The target is an (S)-ureidoglycine aminohydrolase cupin domain-containing protein from Actinomycetes.

Target sequence: MERGDGTTSSRRLLSADLLSGMPSLPPAAPGEESETLTTALTEFKGVQIGVWDIAPGVATDTEVDEVFLVLAGKGRVAFEDGSSLELRPGVLVGLVAGDRTTWSIDEPLRKVYFA

Starting binder sequence: ERRRVVRILLEILRELEEEGYIARGRPRRSKQTIRMAIMKRFKERGIRVLQVRLRLKRDEYSVLIRDENGNYFKALYRPREEEEEEQ

Modelled complex:
């Protein structure tokens, strides 16, 4: 019974489906930043791997060294140097520690991150 | 059990304040670093926390966590004013 009971070693299966089950995060209230949610999955050779969800709205942060892949949603991330990147499923981005960012989110967005 | 986990969450937040991760008015470290630190300190106490939501409103942190069993816990934490304590 390969998959009949759903039992697999917990260390092998990190998530059955990252493309569904996004939390329902309400859009940002006036004057407040978008809600974010971090969900840990595992650590691999010192790299933290998890999922980050952000509600529609605007949020700012100072980043860490990280690579992320957008799984769902729509928005944009802007940097202090005036550049910005469109965020949509399939976009892969590298962030450098100290980057100051502004996230403008149009549709609830999920990324898998490696940090 | 619920009250115990909330007390641990408050202990962790106090530790993070003492170690310079959070302060009144704004976090002193990136929000990602703080959320991951919360998860790690719970793990050190034998509790697997899989999700963390962190919000700062005025002088108060609102922290929501979800453990591996799907239980939610929330704490409100107000960092101390260091200038007031030093005077």
């Amino acid at each position: 019974m390969e998959r009949g009971d759903g039992t697999t070693s917990s260390r092998r299966l990190l998530s059955a489906d990252l493309l569904s089950g996004m939390p329902s995060l309400p859009p940002a209230a006036p004057g407040e930043e978008s809600e974010t949610l971090t969900t840990a999955l595992t650590e691999f050779k010192g790299v933290q791997i998890g999922v980050w969800d952000i509600a529609p709205g605007v949020a700012t942060d100072t980043e860490v060294d990280e690579v992320f892949l957008v799984l769902a949603g729509k928005g944009r991330v802007a940097f202090e140097d005036g550049s910005s990147l469109e965020l949509r499923p399939g976009v892969l981005v590298g962030l450098v520690a100290g980057d100051r960012t502004t996230w403008s989110i149009d549709e609830p967005l999920r990324k898998v991150y490696f940090a | 059990e619920r009250r115990r986990v909330v007390r641990i969450l408050l202990e962790i937040l106090r530790e993070l304040e003492e170690e310079g991760y959070i302060a009144r008015g704004r976090p002193r470290r990136s929000k990602q670093t703080i959320r991951m630190a919360i998860m790690k300190r719970f793990k050190e106490r034998g509790i697997r926390v899989l999700q963390v939501r962190l919000r700062l409103k005025r002088d108060e942190y609102s922290v929501l966590i979800r453990d591996e069993n799907g239980n939610y816990f929330k704490a409100l934490y107000r960092p101390r004013e260091e200038e007031e304590e030093e005077q």

All structures and binding effects described here are computed rather than measured.

## Mutant 1: R35A, K57R

Arg35, on the binder's second helix, hydrogen-bonds to target Thr36 and Thr38. Lys57, on its first strand, forms a salt bridge with target Glu32. Built from the starting design, the R35A/K57R mutant is predicted to be much the stronger binder and becomes the incumbent.

Ala35 rests against target Thr38, Arg57 keeps the salt bridge and adds packing, and binder Gln32 gains contacts with target Trp52 and Lys111. A small residue at 35 may let the helix settle better, though either substitution could be responsible.

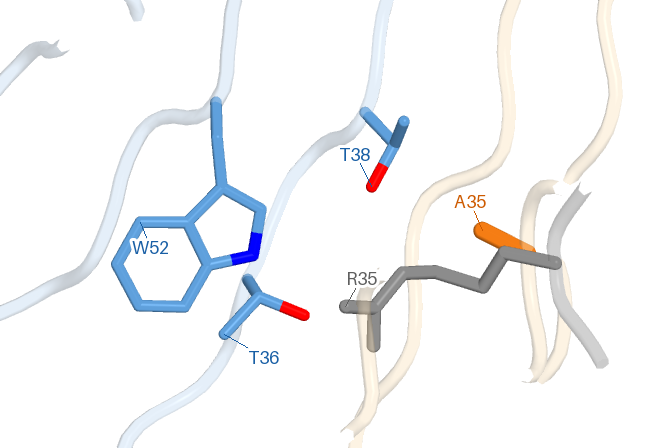
R35A beside target Thr36, Thr38 and Trp52, with the old side chain gray, the new one orange and target residues blue. These views use one predicted model apiece and draw its polar contacts as dashes; the text goes by what most predictions agree on, which may be fewer bonds.

## Mutant 2: Q51M, R57V

On the binder's strand, Gln51 lies against target Leu37 and hydrogen-bonds to target Thr39, while Arg57 pairs with target Glu32. The Q51M/R57V mutant's predicted binding underperforms the incumbent's.

Met51 still touches target Leu37 and Val57 touches target Glu32, but neither side chain can supply the lost hydrogen bond or salt bridge, which probably explains the decline.

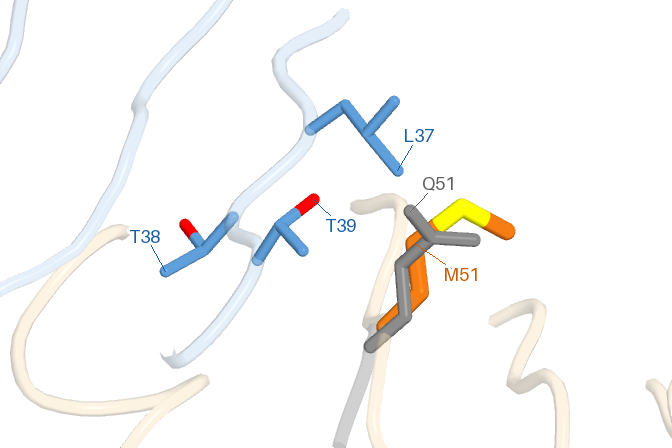
Q51M with target Leu37, Thr38 and Thr39.

## Mutant 3: R26W, Q32S, A35E

Binder loop residue Arg26 grazes target Thr60. On the helix, Gln32 contacts target Trp52, Tyr113, Glu66 and Lys111, and Ala35 meets target Thr38. The computed effect of R26W, Q32S and A35E on binding, judged against the incumbent, is a large reduction.

The mutant cannot be placed reliably on the target, so there are no new contacts to interpret. Serine may be too short to replace glutamine, and glutamate may fit poorly where alanine sat.

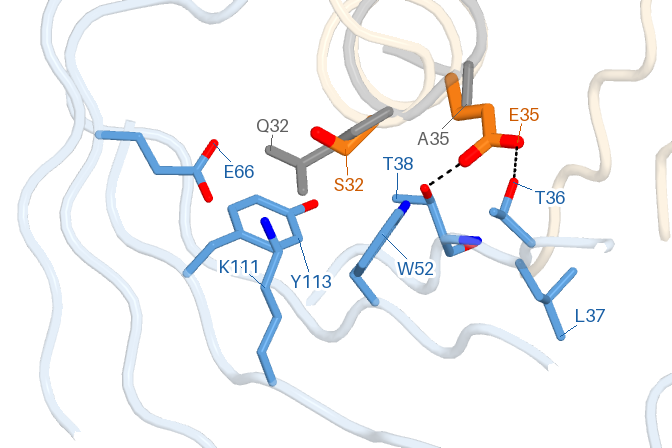
Q32S and A35E with target Thr38, Trp52, Glu66, Lys111 and Tyr113.

## Mutant 4: E18R, Q32R, L50F

Glu18, on the binder's first helix, has no lasting target contact. Gln32 hydrogen-bonds to target Glu66 and Lys111, and strand residue Leu50 shares a backbone hydrogen bond with target Ala40. The E18R/Q32R/L50F mutant is modelled as a stronger binder than the incumbent and replaces it.

Arg32 forms a salt bridge with target Glu66 while still lying against target Trp52 and Tyr113. Phe50 keeps the backbone bond and adds packing against target Thr39. Either gain could matter, whereas Arg18 stays out of contact.

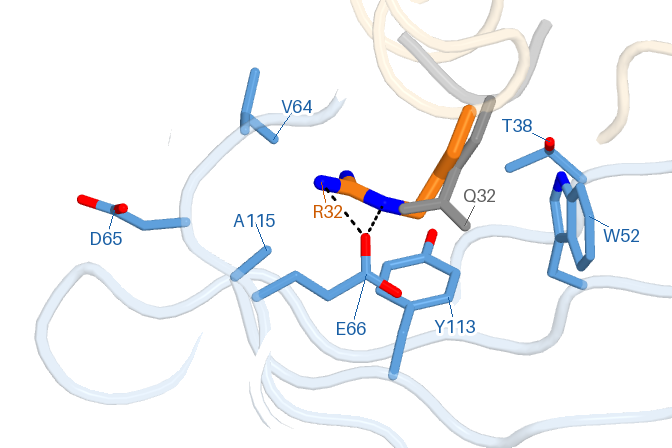
Q32R with target Trp52, Glu66 and Tyr113.

## Mutant 5: F50V, R55A, L76V

Binder Phe50 covers target Thr39, and Arg55, further along the strand, lies against target Glu32 and Glu35, salt-bridging the former. Leu76, on the binder's third strand, makes no stable contact. In predicted binding, F50V/R55A/L76V falls short of the incumbent.

Val50 retains only the backbone bond, Ala55 reaches only target Glu35, and Val76 remains uninvolved. The shorter side chains at 50 and 55 likely give up useful contact.

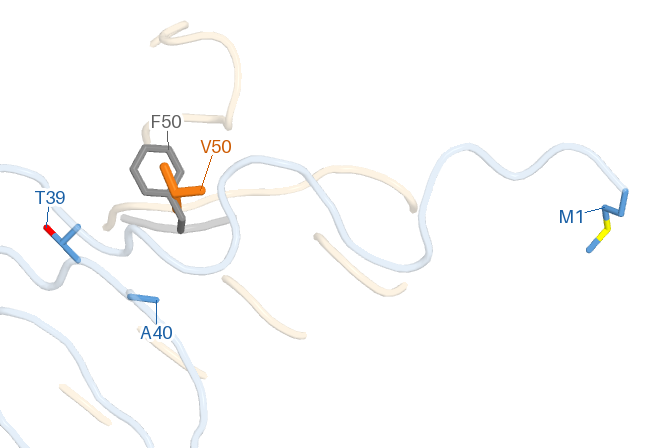
F50V with target Thr39 and Ala40.

## Mutant 6: R28E, L54V, R55Y

Binder loop residue Arg28 brushes target Thr62, Leu54 makes a backbone hydrogen bond with target Thr36, and Arg55 pairs with target Glu32. The expected effect of R28E, L54V and R55Y is a large loss of binding relative to the incumbent.

Glu28 remains marginal, Val54 loses the backbone bond, and Tyr55 replaces the salt bridge with a hydrogen bond. Looser strand pairing and less positive charge near an acidic surface are both plausible causes.

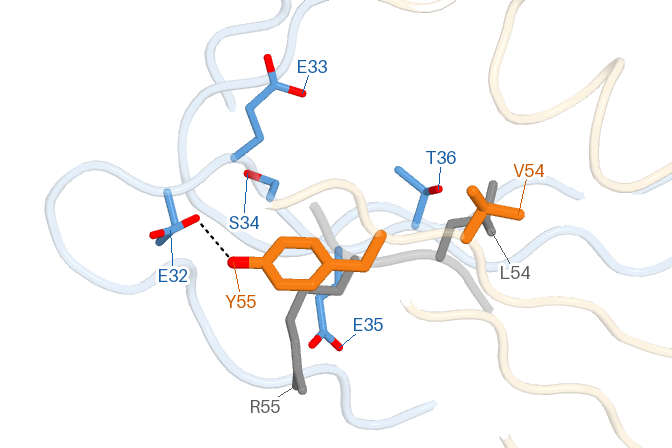
R55Y and L54V with target Glu32, Glu35 and Thr36.

## Mutant 7: P27R, R55P

In the binder's loop, Pro27 lightly touches target Thr60 and Thr62, while on its strand Arg55 spans target Glu32 and Glu35. Made from the incumbent, P27R/R55P is predicted to be by far the weaker binder.

The binder shifts on the target. Arg27 finds no steady partner, Pro55 touches only target Glu35, and binder Leu54 loses its backbone bond to target Thr36. Proline has a constrained backbone and no amide hydrogen, so it probably distorts the strand.

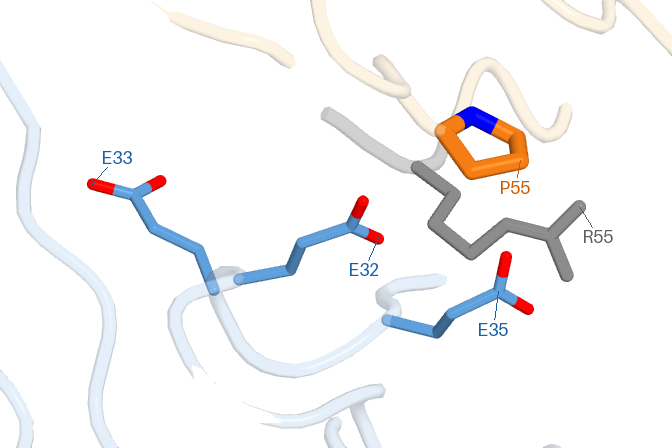
R55P with target Glu32, Glu33 and Glu35.

## Mutant 8: K31Q, F50S

Lys31, on the binder's second helix, forms salt bridges with target Glu33 and Asp61, and Phe50 leans on target Thr39. The modelled binding of K31Q/F50S trails the incumbent's by a wide margin.

Gln31 trades the salt bridges for hydrogen bonds to target Glu33 and Thr36, and Ser50 keeps only its backbone bond. Losing the aromatic ring may be costly, but its share cannot be separated from the change at 31.

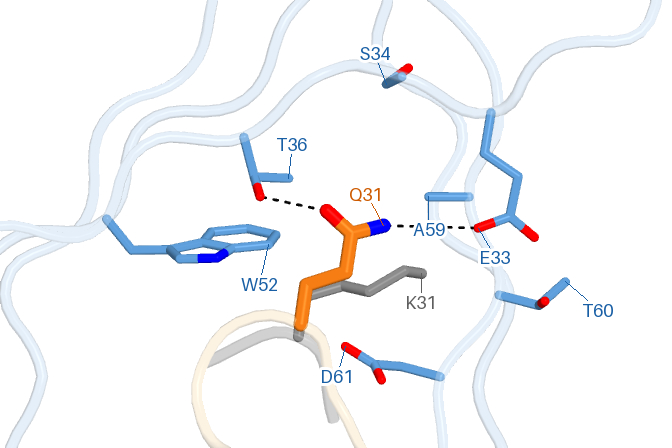
K31Q with target Glu33, Thr36 and Asp61.

## Mutant 9: R26H, K31L, L54N

Binder Arg26 sits against the like-charged target Arg100, Lys31 bridges target Glu33 and Asp61, and Leu54 pairs with the backbone of target Thr36. Judged against the incumbent, R26H, K31L and L54N sharply reduce predicted binding.

His26 loses contact, and Leu31 merely rests on target Thr36. Asn54 keeps its backbone bond and adds another hydrogen bond to that threonine. A nonpolar residue among acidic groups at 31, or the loss of leucine at 54, may outweigh any relief from charge repulsion.

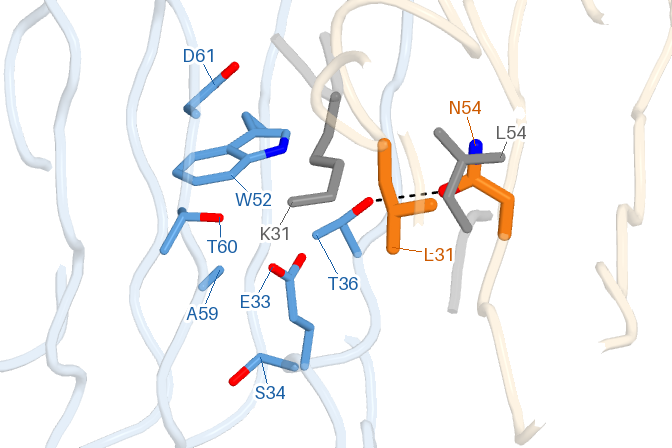
K31L and L54N with target Glu33, Thr36 and Asp61.

## Mutant 10: F50V, R55K, R57N

Along the binder's strand, Phe50 contacts target Thr39, and Arg55 and Arg57 both reach target Glu32. The F50V/R55K/R57N mutant, derived from the incumbent, is expected to be the weaker binder.

Val50 loses the side-chain packing, Lys55 touches only target Glu35, and Asn57 scarcely reaches target Glu32. Lysine preserves the charge but not the salt bridge, suggesting that arginine's reach and shape may matter at 55.

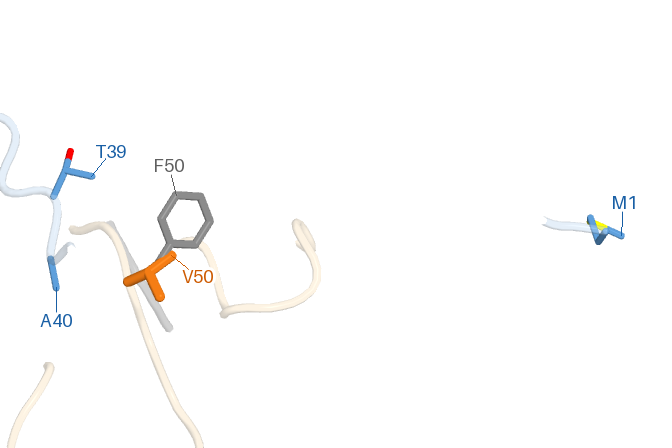
F50V beside target Thr39 and Ala40.

## Mutant 11: R29S, M36L, L56K

Binder loop residue Arg29 skims target Asp61 and Thr62, helix residue Met36 contacts target Ala40 and Gln48, and strand residue Leu56 bonds to the backbone of target Glu33. The computed binding of R29S/M36L/L56K parallels that of the incumbent, which is retained.

Ser29 stays peripheral, Leu36 fits against target Thr38, Gln48 and Tyr113, and Lys56 preserves the backbone bond. Each replacement seems able to do its predecessor's job.

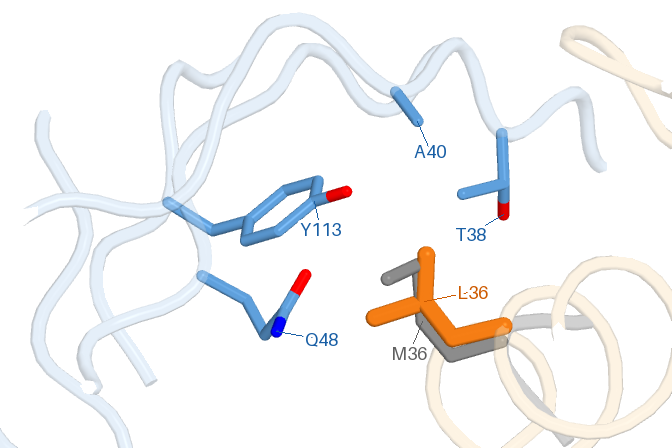
M36L with target Thr38, Ala40, Gln48 and Tyr113.

## Mutant 12: R28M, M36R, R57M

Binder Arg28 just reaches target Thr62, Met36 lies on target Ala40 and Gln48, and Arg57 meets target Glu32. The predicted effect of R28M, M36R and R57M on binding is a reduction from the incumbent.

Met28 has no stable partner, Met57 hardly touches target Glu32, and Arg36 hydrogen-bonds to target Gln48 but leaves target Ala40. Position 36 may prefer nonpolar packing, though the weakened contact at 57 is another candidate.

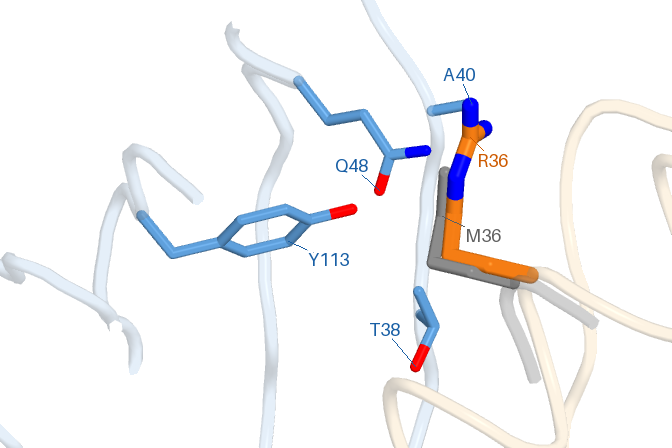
M36R with target Ala40 and Gln48.

## Mutant 13: M39Q, R58Q

Met39, on the binder's second helix, covers target Thr38 and Ala40, while loop residue Arg58 grazes target Gly31. Built from the incumbent, M39Q/R58Q is modelled as a much weaker binder.

Gln39 only brushes methionine's former partners, and Gln58 loses contact. Glutamine is close to methionine in size but polar, so lost packing against the target's methyl groups is a likely cause.

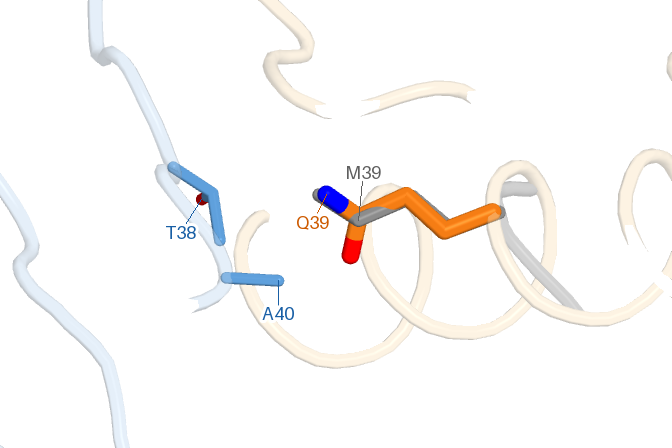
M39Q with target Thr38 and Ala40.

## Mutant 14: K31S, R32Q, E85D

Binder Lys31 forms salt bridges with target Glu33 and Asp61, and Arg32 with target Glu66. Glu85, near the binder's end, has no steady contact. In predicted binding, K31S/R32Q/E85D outperforms the incumbent and takes its place.

Ser31 hydrogen-bonds to target Thr36 and Trp52, the restored Gln32 bonds to target Glu66 and Lys111, and Asp85 stays uninvolved. Binder Arg53 and Arg57 also gain bonds to the target's backbone. The helix's salt bridges thus appear dispensable, perhaps because serine finds a fit that glutamine and leucine at 31 do not.

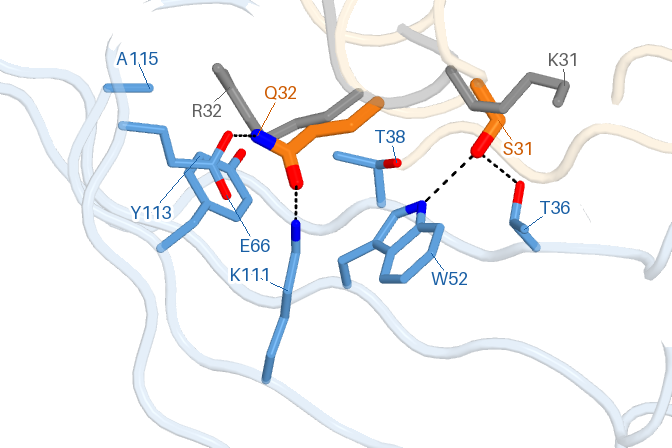
R32Q and K31S with target Thr36, Trp52, Glu66 and Lys111.

## Mutant 15: T33I, M39Y, R57N

On the binder's helix, Thr33 skims target Val64 and Met39 rests on target Ala40. Binder Arg57 holds target Glu32 and the backbone of target Glu33. Against the incumbent, the computed effect of T33I, M39Y and R57N is a steep drop in binding.

Ile33 now presses on target Val64 and Tyr39 adds a hydrogen bond to target Gln48, but Asn57 loses both the salt bridge and the hydrogen bond. That loss, possibly with a poor fit of the bulky tyrosine, seems to outweigh the additions.

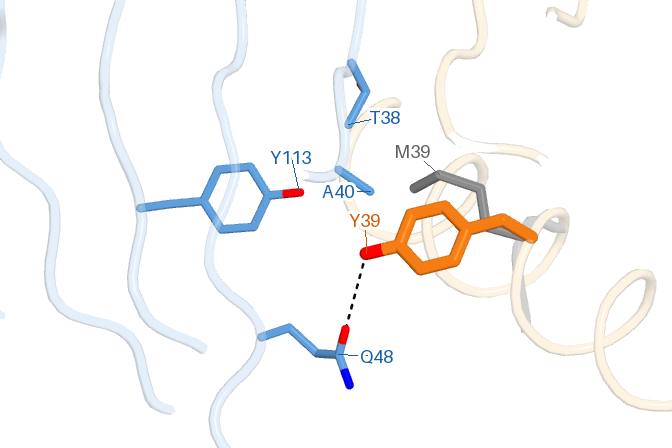
M39Y with target Ala40 and Gln48.

## Mutant 16: S30R, Q32I

Binder loop residue Ser30 touches target Asp61, and Gln32 combines packing against target Trp52 and Tyr113 with hydrogen bonds to target Glu66 and Lys111. The S30R/Q32I mutant is predicted to be neither stronger nor weaker than the incumbent, which stays.

Ile32 keeps the aromatic contacts without the hydrogen bonds. Arg30 gains salt bridges to target Glu63 and Glu66 but approaches the positive target Lys111. Gains and losses may cancel.

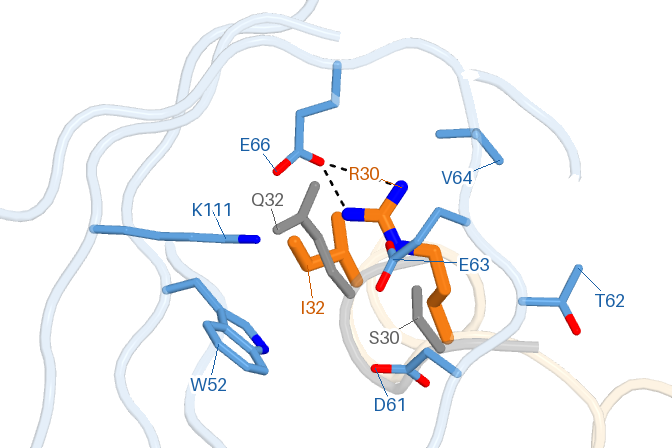
S30R and Q32I with target Trp52, Glu63, Glu66 and Lys111.

## Mutant 17: R48M, L54N

Binder loop residue Arg48 has no lasting contact, and Leu54 pairs with the backbone of target Thr36. The expected binding of R48M/L54N falls far below the incumbent's.

Met48 remains out of contact and Asn54 keeps the backbone bond, while binder Arg53 loses its bond to target Ser24. These contacts hardly explain so large a drop. Leucine may support the binder's own fold.

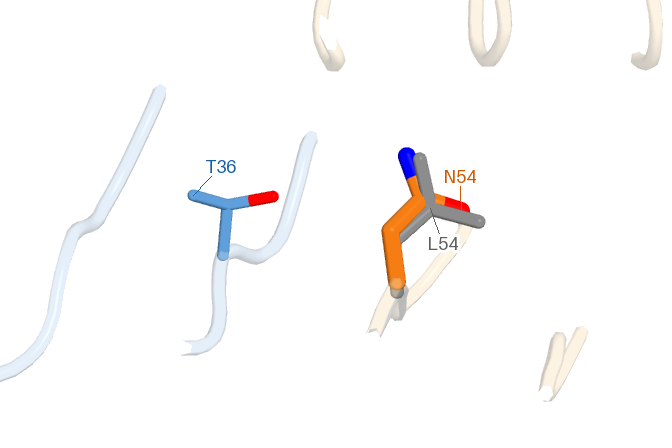
L54N with target Thr36.

## What the predictions favor

The best design overall is mutant 14, predicted to bind far better than the start. It carries E18R, K31S, R35A, L50F, K57R and E85D.

Final binder sequence: ERRRVVRILLEILRELEREGYIARGRPRRSSQTIAMAIMKRFKERGIRVFQVRLRLRRDEYSVLIRDENGNYFKALYRPREEEEDEQ

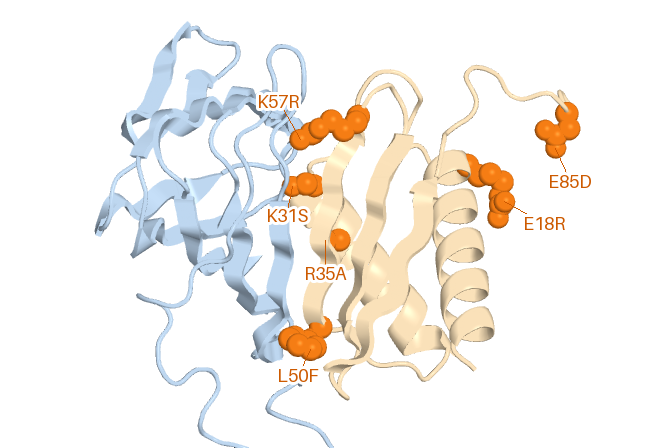
The final complex, with the target pale blue, the binder pale orange and side chains that differ from the start as orange spheres.

Every mutant combines substitutions, so preferences at single positions are inferences. The predictions favor a binder strand whose backbone at 50, 52 and 54 pairs with target Ala40, Thr38 and Thr36. Along it, they favor aromatic Phe50 and hydrogen-bonding Gln51 against target Thr39, leucine at 54, and arginines at 53, 55 and 57 facing the acidic patch around target Glu32 and Glu35.

On the binder's second helix, they favor a small hydroxyl side chain at 31, alanine at 35, and a residue at 32 large enough to meet target Trp52 and Tyr113, as glutamine, arginine and isoleucine all do. Nonpolar packing completes this face, with methionine or leucine at 36 and methionine at 39.

The predictions argue against proline in the pairing strand, small residues at 50, valine or asparagine at 54, and giving up arginine at 55 or 57. On the helix, glutamine or leucine at 31, glutamate at 35, arginine at 36, and glutamine or tyrosine at 39 all accompany weaker predicted binding, even where they add a hydrogen bond.